# Mutating a nanobody against a colicin-like immunity protein

The starting design is a nanobody (VHH) directed at the self-protective colicin-like immunity protein of an unclassified Butyrivibrio.

Starting design: QVQLQESGGGLVQSGGSLRLSCAASRNILSTFGMGWYRQAPGNQRELVASISVRGGTKYVDSVKGRFTISRDIAENTVYLQMNSLNPEDTAVYYCKGSGYGPLGYEDYWGKGTQVTVSS

Target, possibly one domain of the protein: MEKVLGLFKELLQFFKNYGDSRITPQYKSLQGAIEYLESDALEEDKVDCIEACYRSLYPPREGLSEFYVFNKDADRMNEINSELERIKGELGRAVAAVLDQ

Predicted starting complex, target first:
């Protein structure tokens, strides 16, 4: 639970630094999920929230599957997108662990 | 917007029982978790009991075994059965609903109902 919350916050911050209108729905979904996970909701409702938020990050088109940050400096571009891929990978494993309980 | 309306509060003697109701203006109980909170004068509002979207419940230790949260989804109503009341249970009781969905996080509060337990 706390690991997923932390990674949602990392991803939200990444979107604040590097996001644009392509991922506005994902940004809003993350904001709501973070707020709900920090509320007094029961654990089973929080698990359902995590699943719903994670699905919204990966819609059939656009979303995290298609999002890439462009930068004129190739080294900088690689650094930024490698951080995104780290967050995505860690998040997928953390969500899977929560949902497999 | 969803309106929550509490009812069933009042004055009761120690050892007595009271049943609170919280009616929702729209059908939200299948998608929102619900809770009862209370606030005595000079204290912070505290969770008393909650019921999840799936029907799971949780109680604060001081009311466990005495209070029962329940709901009627078809009637859009949540209940708090309060047995073996004592003066420490005196407070304004609030209903809260919260959920996560396409509009993000939403929560709603009722206006509260007074419960007074006399010794």
């Amino acid at each position: 639970m706390e690991k997923v919350l932390g990674l949602f916050k990392e991803l939200l911050q990444f979107f604040k630094n590097y996001g644009d209108s392509r991922i506005t729905p994902q940004y809003k979904s993350l904001q709501g999920a973070i707020e709900y996970l920090e509320s007094d909701a029961l654990e089973e409702d929080k698990v359902d929230c995590i699943e719903a938020c994670y699905r919204s990050l990966y819609p059939p088109r656009e979303g995290l599957s298609e999002f890439y940050v462009f930068n004129k400096d190739a080294d900088r571009m690689n650094e930024i997108n490698s951080e995104l891929e780290r967050i995505k990978g860690e998040l997928g494993r953390a969500v899977a662990a929560v949902l497999d309980q | 917007q969803v309106q929550l309306q509490e009812s069933g509060g009042g004055l009761v003697q120690s050892g007595g029982s009271l049943r609170l109701s919280c009616a929702a203006s729209r059908n939200i109980l299948s998608t929102f978790g619900m809770g009862w909170y209370r606030q005595a004068p000079g204290n912070q509002r505290e969770l008393v009991a909650s019921i999840s979207v799936r029907g799971g419940t949780k109680y604060v230790d001081s009311v466990k075994g005495r209070f029962t949260i329940s709901r009627d989804i078809a009637e859009n109503t949540v209940y708090l059965q309060m047995n073996s009341l004592n003066p420490e249970d005196t407070a304004v009781y609030y209903c809260k609903g919260s959920g996560y969905g396409p509009l993000g996080y939403e929560d709603y509060w009722g206006k509260g109902t007074q419960v007074t337990v006399s010794s």

Numbering is sequential along each chain, with no antibody scheme. The binder's CDR3 loop lays Tyr100 and Tyr105 against the target's helices. Its CDR2 loop meets target Leu42 and the acidic Glu44, Asp45 and Asp48, while its framework Tyr37 hydrogen-bonds to target Asp40.

All structures and binding effects here are computed estimates that experiments would need to confirm. Each candidate mutates the template, meaning the best binder so far.

## Phenylalanine in place of both Tyr100 and Tyr105

Tyr100 hydrogen-bonds to target Ser29 and rests on target Gly32, Ala33, Tyr36, Cys49, Ala52 and Cys53. Tyr105 lies against target Gly32, Glu35, Tyr36 and Ser39. How would you describe the impact of removing both hydroxyls on binding?

Result: Negligible, by prediction, so the template stays. Contacts with target Ser29 and Ser39 disappear, but the remaining packing survives, suggesting that the hydroxyls add little.

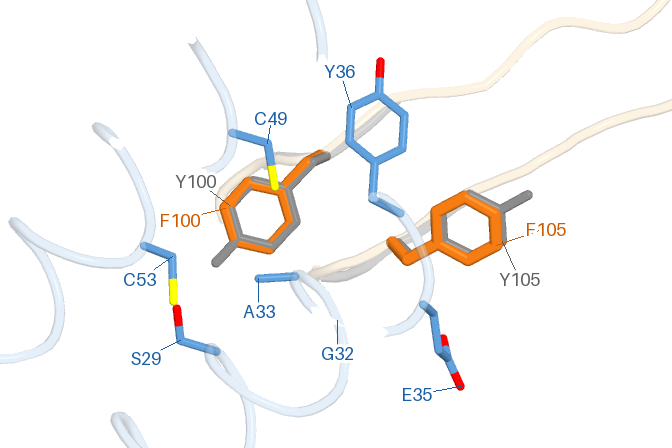
Phenylalanine in place of Tyr100 and Tyr105, old side chains gray and new orange, with target residues including Ser29 and Tyr36 in blue. The close-ups each come from a single predicted structure, whose polar contacts are dashed; some don't hold up in repeat predictions, and the text doesn't count them.

## Arginine in place of Gly33

Gly33, in CDR1, only grazes target Asp45. Would you classify binding with arginine here as increased, decreased or unchanged?

Result: Sharply decreased in the prediction, and the template stays. No reliable pose emerges. Despite the acids nearby, there is probably too little room for arginine.

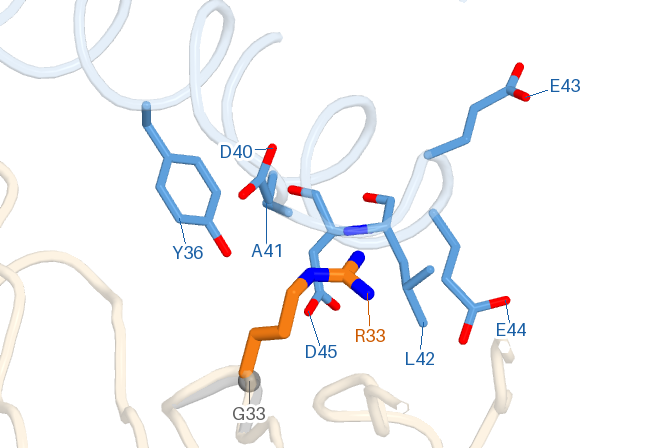
Arginine in place of Gly33, overlaid on the template's pose near target Glu44 and Asp45.

## Threonine in place of Arg54, valine in place of Gly99

Arg54 forms a salt bridge with target Asp48, and Gly99 in CDR3 brushes target Tyr36. Does this candidate hold onto the target as well as before?

Result: No, it is predicted to hold far less well and is dropped. Its placement is uncertain. Threonine cannot form the salt bridge, a plausible cause, though valine may contribute.

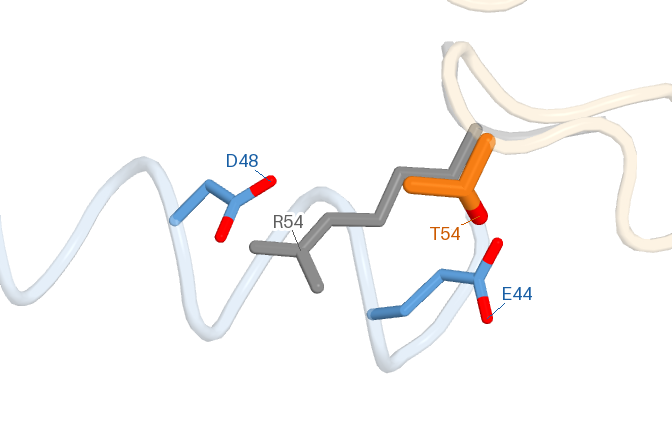
Threonine in place of Arg54, overlaid on the template's pose beside target Glu44 and Asp48.

## Valine in place of Ile51

Ile51, in CDR2, has marginal contact with target Leu42. What impact would shortening it have on binding?

Result: Most likely negligible, as modelled, so isoleucine stays. Valine keeps the same faint contact, and the missing carbon seems unimportant.

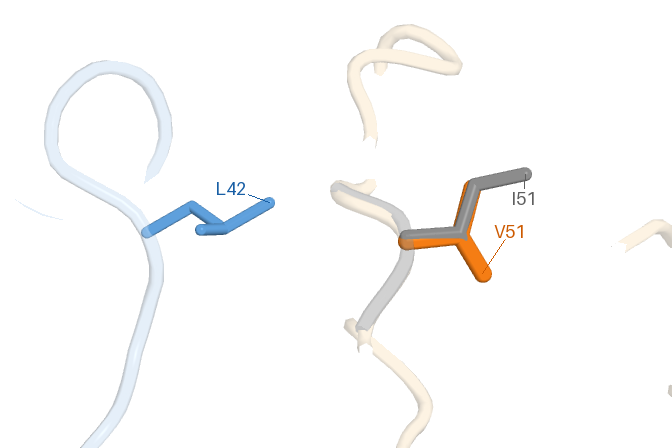
Valine in place of Ile51, beside target Leu42.

## Threonine in place of Ser30

Ser30, in CDR1, makes no lasting contact with the target. Is binding increased, decreased or unchanged?

Result: Predicted to be about unchanged, leaving the template as it is. Threonine also fails to engage the target, which probably explains the tolerance.

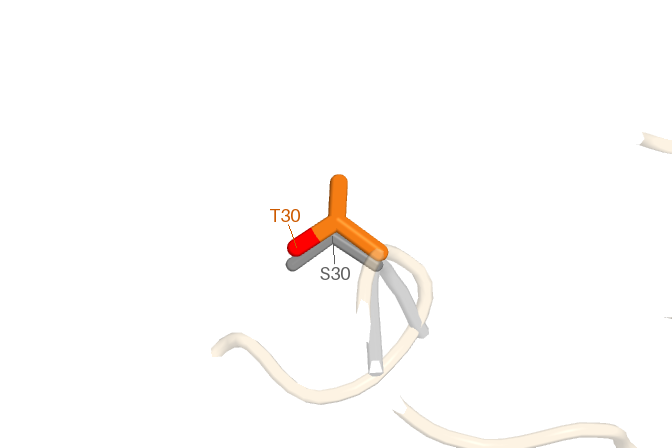
Threonine in place of Ser30, with no target residue near enough to draw.

## Alanine in place of Ser98

Ser98, in CDR3, just reaches target Tyr36. Does the alanine candidate hold on as well?

Result: Yes, about as well by prediction, and serine stays. Alanine makes the same light contact, so the hydroxyl appears dispensable.

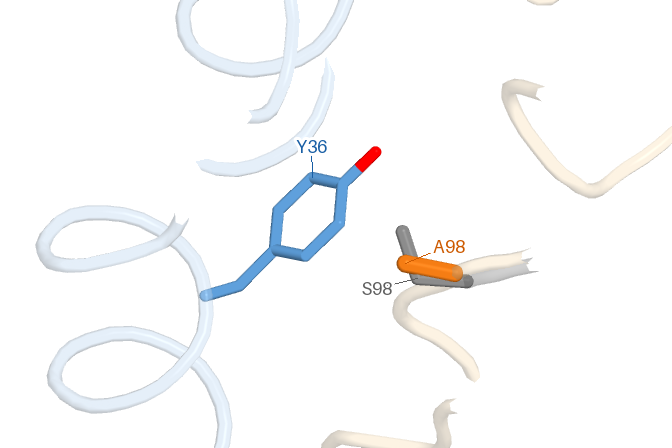
Alanine in place of Ser98, beside target Tyr36.

## Threonine in place of Ile51, tyrosine in place of Gly99

Ile51 skims target Leu42, and Gly99 skims target Tyr36. How would you describe this pair's impact on binding?

Result: Negative, as computed, and neither is kept. Both contacts remain faint, and binder Leu47 gains packing against target Asp40. These contacts do not explain the decline.

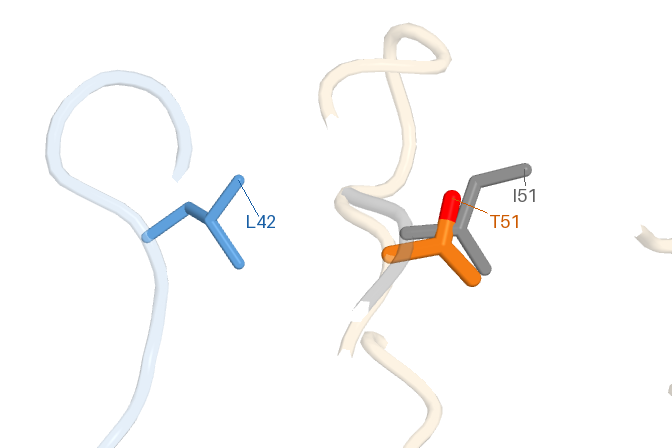
Threonine in place of Ile51, beside target Leu42.

## Arginine in place of Ser50, phenylalanine in place of Tyr100, alanine in place of Asp107

Ser50 in CDR2 grazes target Leu42. Tyr100 covers the helical patch and bonds to target Ser29, while Asp107 in CDR3 has no consistent target partner. Would you classify binding as increased, decreased or unchanged?

Result: Increased, by prediction, and all three mutations enter the template. Arg50 lies along target Asp40, Ala41 and Leu42, forming a salt bridge and a backbone hydrogen bond with that aspartate. Phe100 keeps the ring packing without the hydrogen bonds, and Ala107 remains unengaged. Arginine's reach and charge plausibly suit this acidic loop, although its contribution is not isolated.

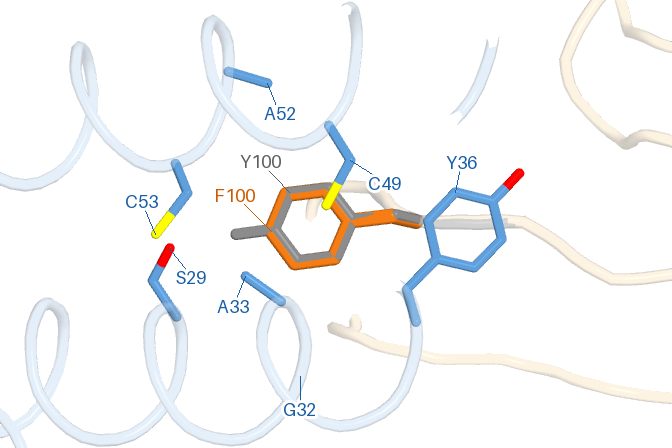
Phenylalanine in place of Tyr100, among target residues including Ala33, Tyr36 and Cys49.

## Alanine in place of Gly99

Gly99 has only a glancing contact with target Tyr36. What impact would an added methyl group have on binding?

Result: Negligible in the model, so glycine stays. The contact remains slight, and binder Arg54 gains packing against target Glu44 without evident benefit.

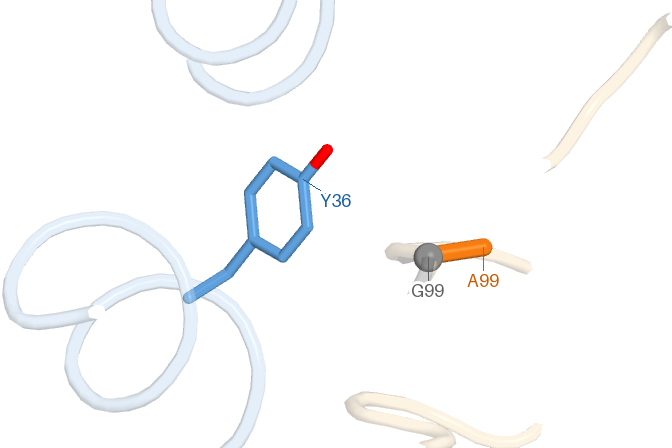
Alanine in place of Gly99, beside target Tyr36.

## Serine in place of Arg50, tyrosine in place of Arg54, methionine in place of Phe100

The arginines pair with target Asp40 and Asp48 respectively, and Phe100 covers the helical patch. Does this candidate hold on as well as the template?

Result: No, its predicted hold is much weaker, and it is discarded. The binder adopts a different pose: Ser50 loses steady contact, Tyr54 meets target Pro59 and Pro60, and Met100 stays on the patch but misses target Tyr36 and Cys49. Losing both salt bridges may unmoor CDR2.

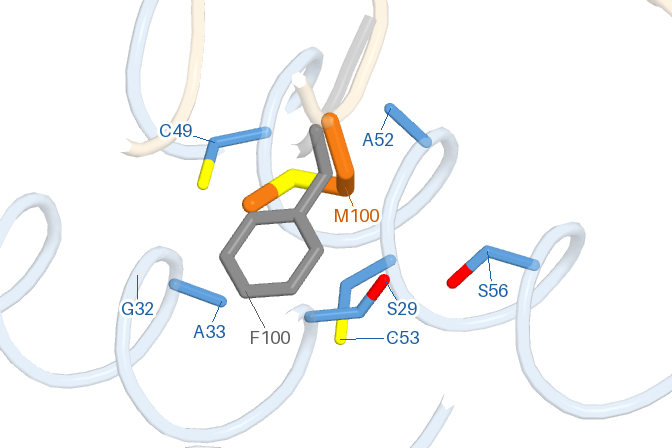
Methionine in place of Phe100 near target Ala33, Ala52 and Cys53, with the old binder overlaid on the new pose.

## Lysine in place of Ser52

Ser52, in CDR2, nestles against target Leu42 and Glu44, hydrogen-bonding to the latter. Is binding increased, decreased or unchanged?

Result: Greatly decreased, as computed, so serine stays. The binder cannot be placed with confidence. Lysine complements glutamate's charge, but is probably too long for a spot where a short hydroxyl fits.

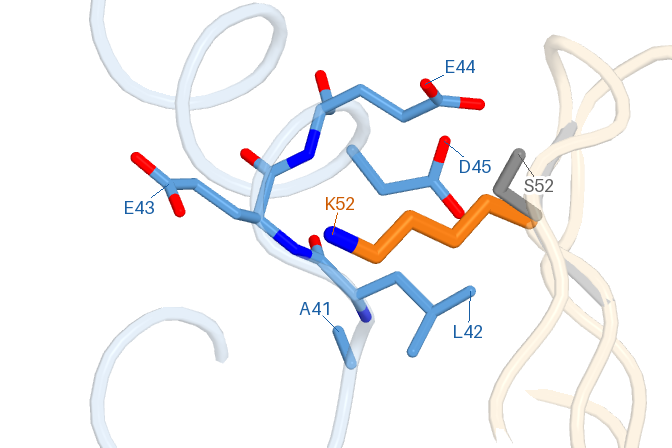
Lysine in place of Ser52, overlaid on the template's pose near target Leu42 and Glu44.

## Alanine in place of Arg50, glycine in place of Tyr105

Arg50 spans target Asp40 to Leu42, and Tyr105 rests on target Gly32, Glu35 and Tyr36. How would you describe the impact of trimming both?

Result: Negative, by prediction, and the template stands. Ala50 reaches only target Leu42, while Gly105 scarcely meets target Gly32 and Glu35. Either loss of contact could account for the decline.

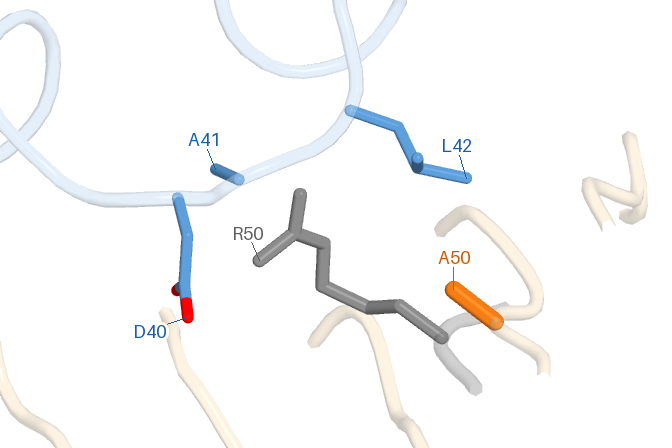
Alanine in place of Arg50, beside target Asp40, Ala41 and Leu42.

## Threonine in place of Val53, arginine in place of Gly99

Val53, in CDR2, touches target Asp45 and hydrogen-bonds to it through the binder's backbone. Gly99 brushes target Tyr36. Would you classify binding as increased, decreased or unchanged?

Result: Predicted to increase, and both mutations join the template. Thr53 keeps valine's contacts and adds a hydrogen bond to target Asp45. Arg99 only grazes target Tyr36, and binder Arg54 gains packing against target Glu44. Threonine offers the acid a hydroxyl within a valine-like shape, a plausible benefit, but arginine's charge may also help.

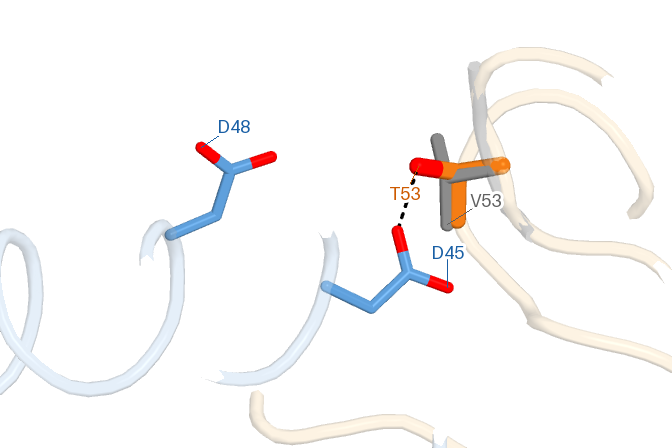
Threonine in place of Val53, beside target Asp45 and Asp48.

## Isoleucine in place of Thr53, glutamate in place of Arg54

Thr53 bonds to target Asp45, while Arg54 touches target Glu44 and pairs with target Asp48. Does this candidate hold on as well as before?

Result: No, it is expected to hold far less well and is set aside. No dependable pose is found. Glutamate probably repels the target's acids, and isoleucine lacks the bonding hydroxyl.

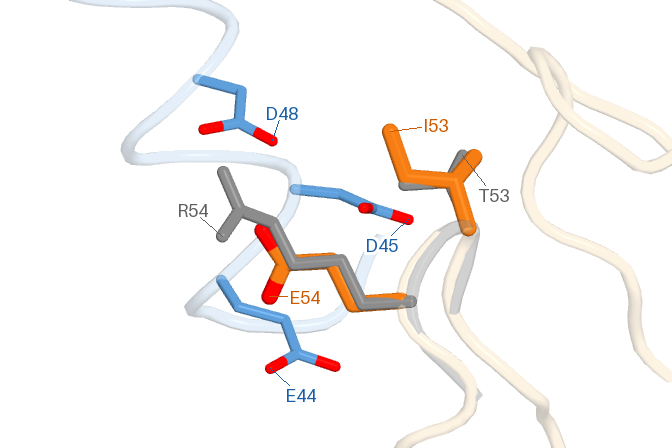
Isoleucine in place of Thr53 and glutamate in place of Arg54, overlaid on the template's pose near target Glu44, Asp45 and Asp48.

## Arginine in place of Ser98, lysine in place of Arg99

Both original residues make only faint contact with target Tyr36. What impact would this pair have on binding?

Result: Strongly negative in the model, so neither is kept. Arg98 reaches target Asp40 and Ala41. Meanwhile, binder Arg50 loses its salt bridge and its contact with target Ala41, and binder Tyr37 loses packing against target Asp40. The new arginine may crowd out the loop's existing partners.

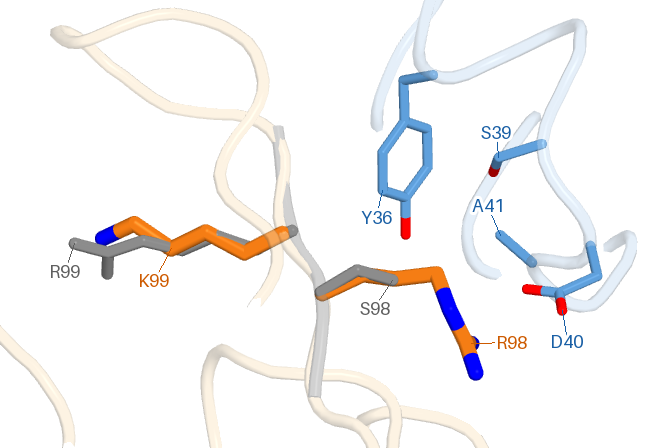
Arginine in place of Ser98 and lysine in place of Arg99, near target Tyr36, Asp40 and Ala41.

## Serine in place of Gly33, arginine in place of Tyr105

Gly33 skims target Asp45, and Tyr105 lies on target Gly32, Glu35, Tyr36 and Ser39. Is binding increased, decreased or unchanged?

Result: Greatly decreased, by prediction, and the template stays. The pose is too uncertain to interpret. Even serine may crowd binder position 33, but the mutations cannot be judged separately.

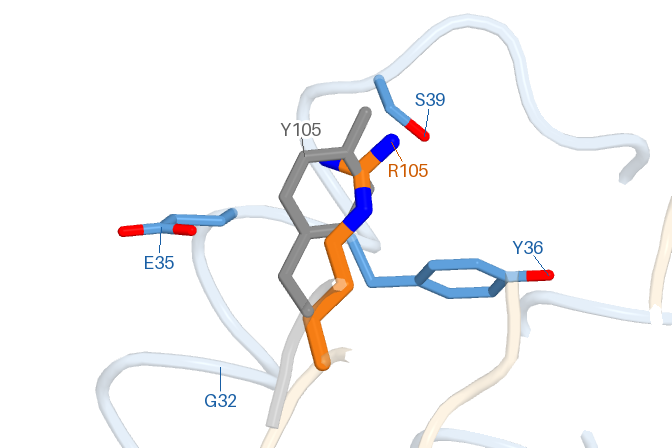
Arginine in place of Tyr105, with target Gly32, Glu35, Tyr36 and Ser39.

## Arginine in place of Gly33, tyrosine in place of Phe100

Gly33 lightly touches target Asp45, and Phe100 sits on the helical patch. Does this candidate hold on as well?

Result: No, its computed hold is far weaker, and it is dropped. No convincing placement appears. Arg33 is the likely cause, since it has this effect alone, whereas the starting design accommodates Tyr100.

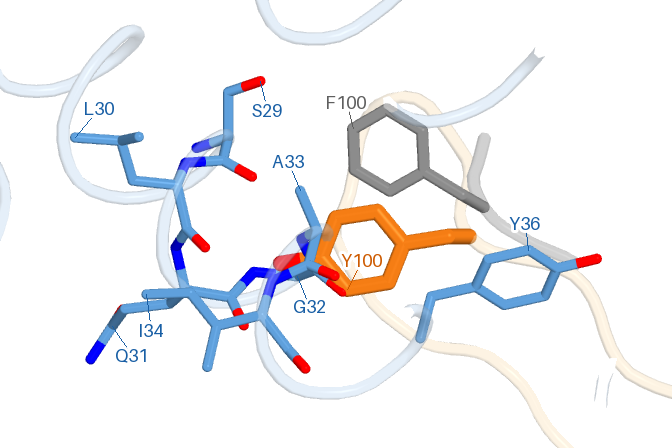
Tyrosine in place of Phe100, overlaid on the template's pose near target Ser29, Ala33 and Tyr36.

## Asparagine in place of Tyr105

Tyr105 spreads across target Gly32, Glu35, Tyr36 and Ser39. How would you describe the impact of a small amide here on binding?

Result: Positive, by prediction, and this becomes the template. Asn105 rests against target Gly32, hydrogen-bonding to its backbone and to target Glu35. These bonds apparently outweigh the lost ring contacts and two losses at target Asp40: packing by binder Tyr37 and the salt bridge from binder Arg50.

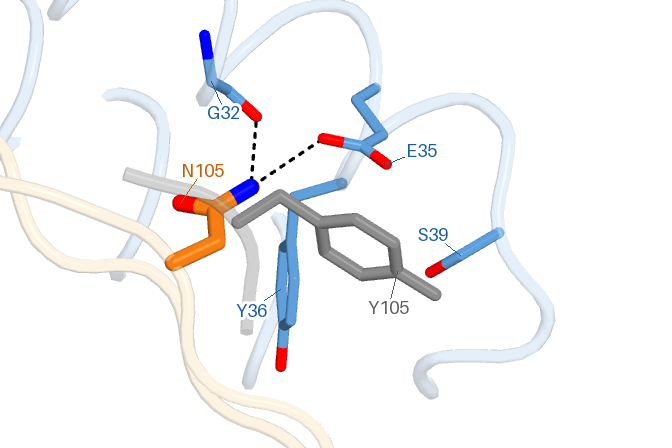
Asparagine in place of Tyr105, beside target Gly32, Glu35, Tyr36 and Ser39.

## The final design and what this target wants

The best design carries Arg50, Thr53, Arg99, Phe100, Asn105 and Ala107, and is predicted to bind far better than the start, with a confidently modelled interface.

Final design: QVQLQESGGGLVQSGGSLRLSCAASRNILSTFGMGWYRQAPGNQRELVARISTRGGTKYVDSVKGRFTISRDIAENTVYLQMNSLNPEDTAVYYCKGSRFGPLGNEAYWGKGTQVTVSS

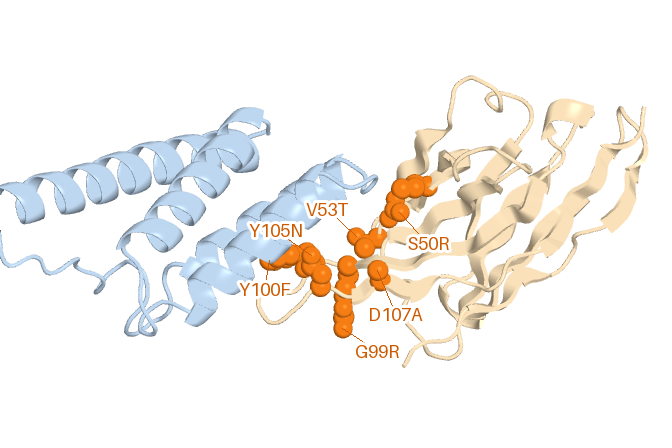
The final complex, target pale blue and binder pale orange, with side chains that differ from the start as orange spheres.

The predictions favor a CDR2 that meets the target's acids with hydrogen bonds and well-placed positive charge. Binder Arg50 lies along the target's Asp40 loop, supported by framework Tyr37 and Leu47, and Arg54 pairs with target Asp48. Between the arginines, the small hydroxyl residues Ser52 and Thr53 bond to target Glu44 and Asp45. Binder Gly56 adds a backbone bond to target Glu44, and binder Lys58 rests on target Leu42.

In CDR3, they favor an aromatic ring at position 100 for the largely nonpolar helical patch, and a compact hydrogen-bonding amide at 105.

They disfavor long side chains at binder positions 33 and 52, and combinations that remove Arg50 or Arg54 or put arginine at 98. Positive charge appears to suit this acidic surface only where the side chain fits without displacing existing contacts.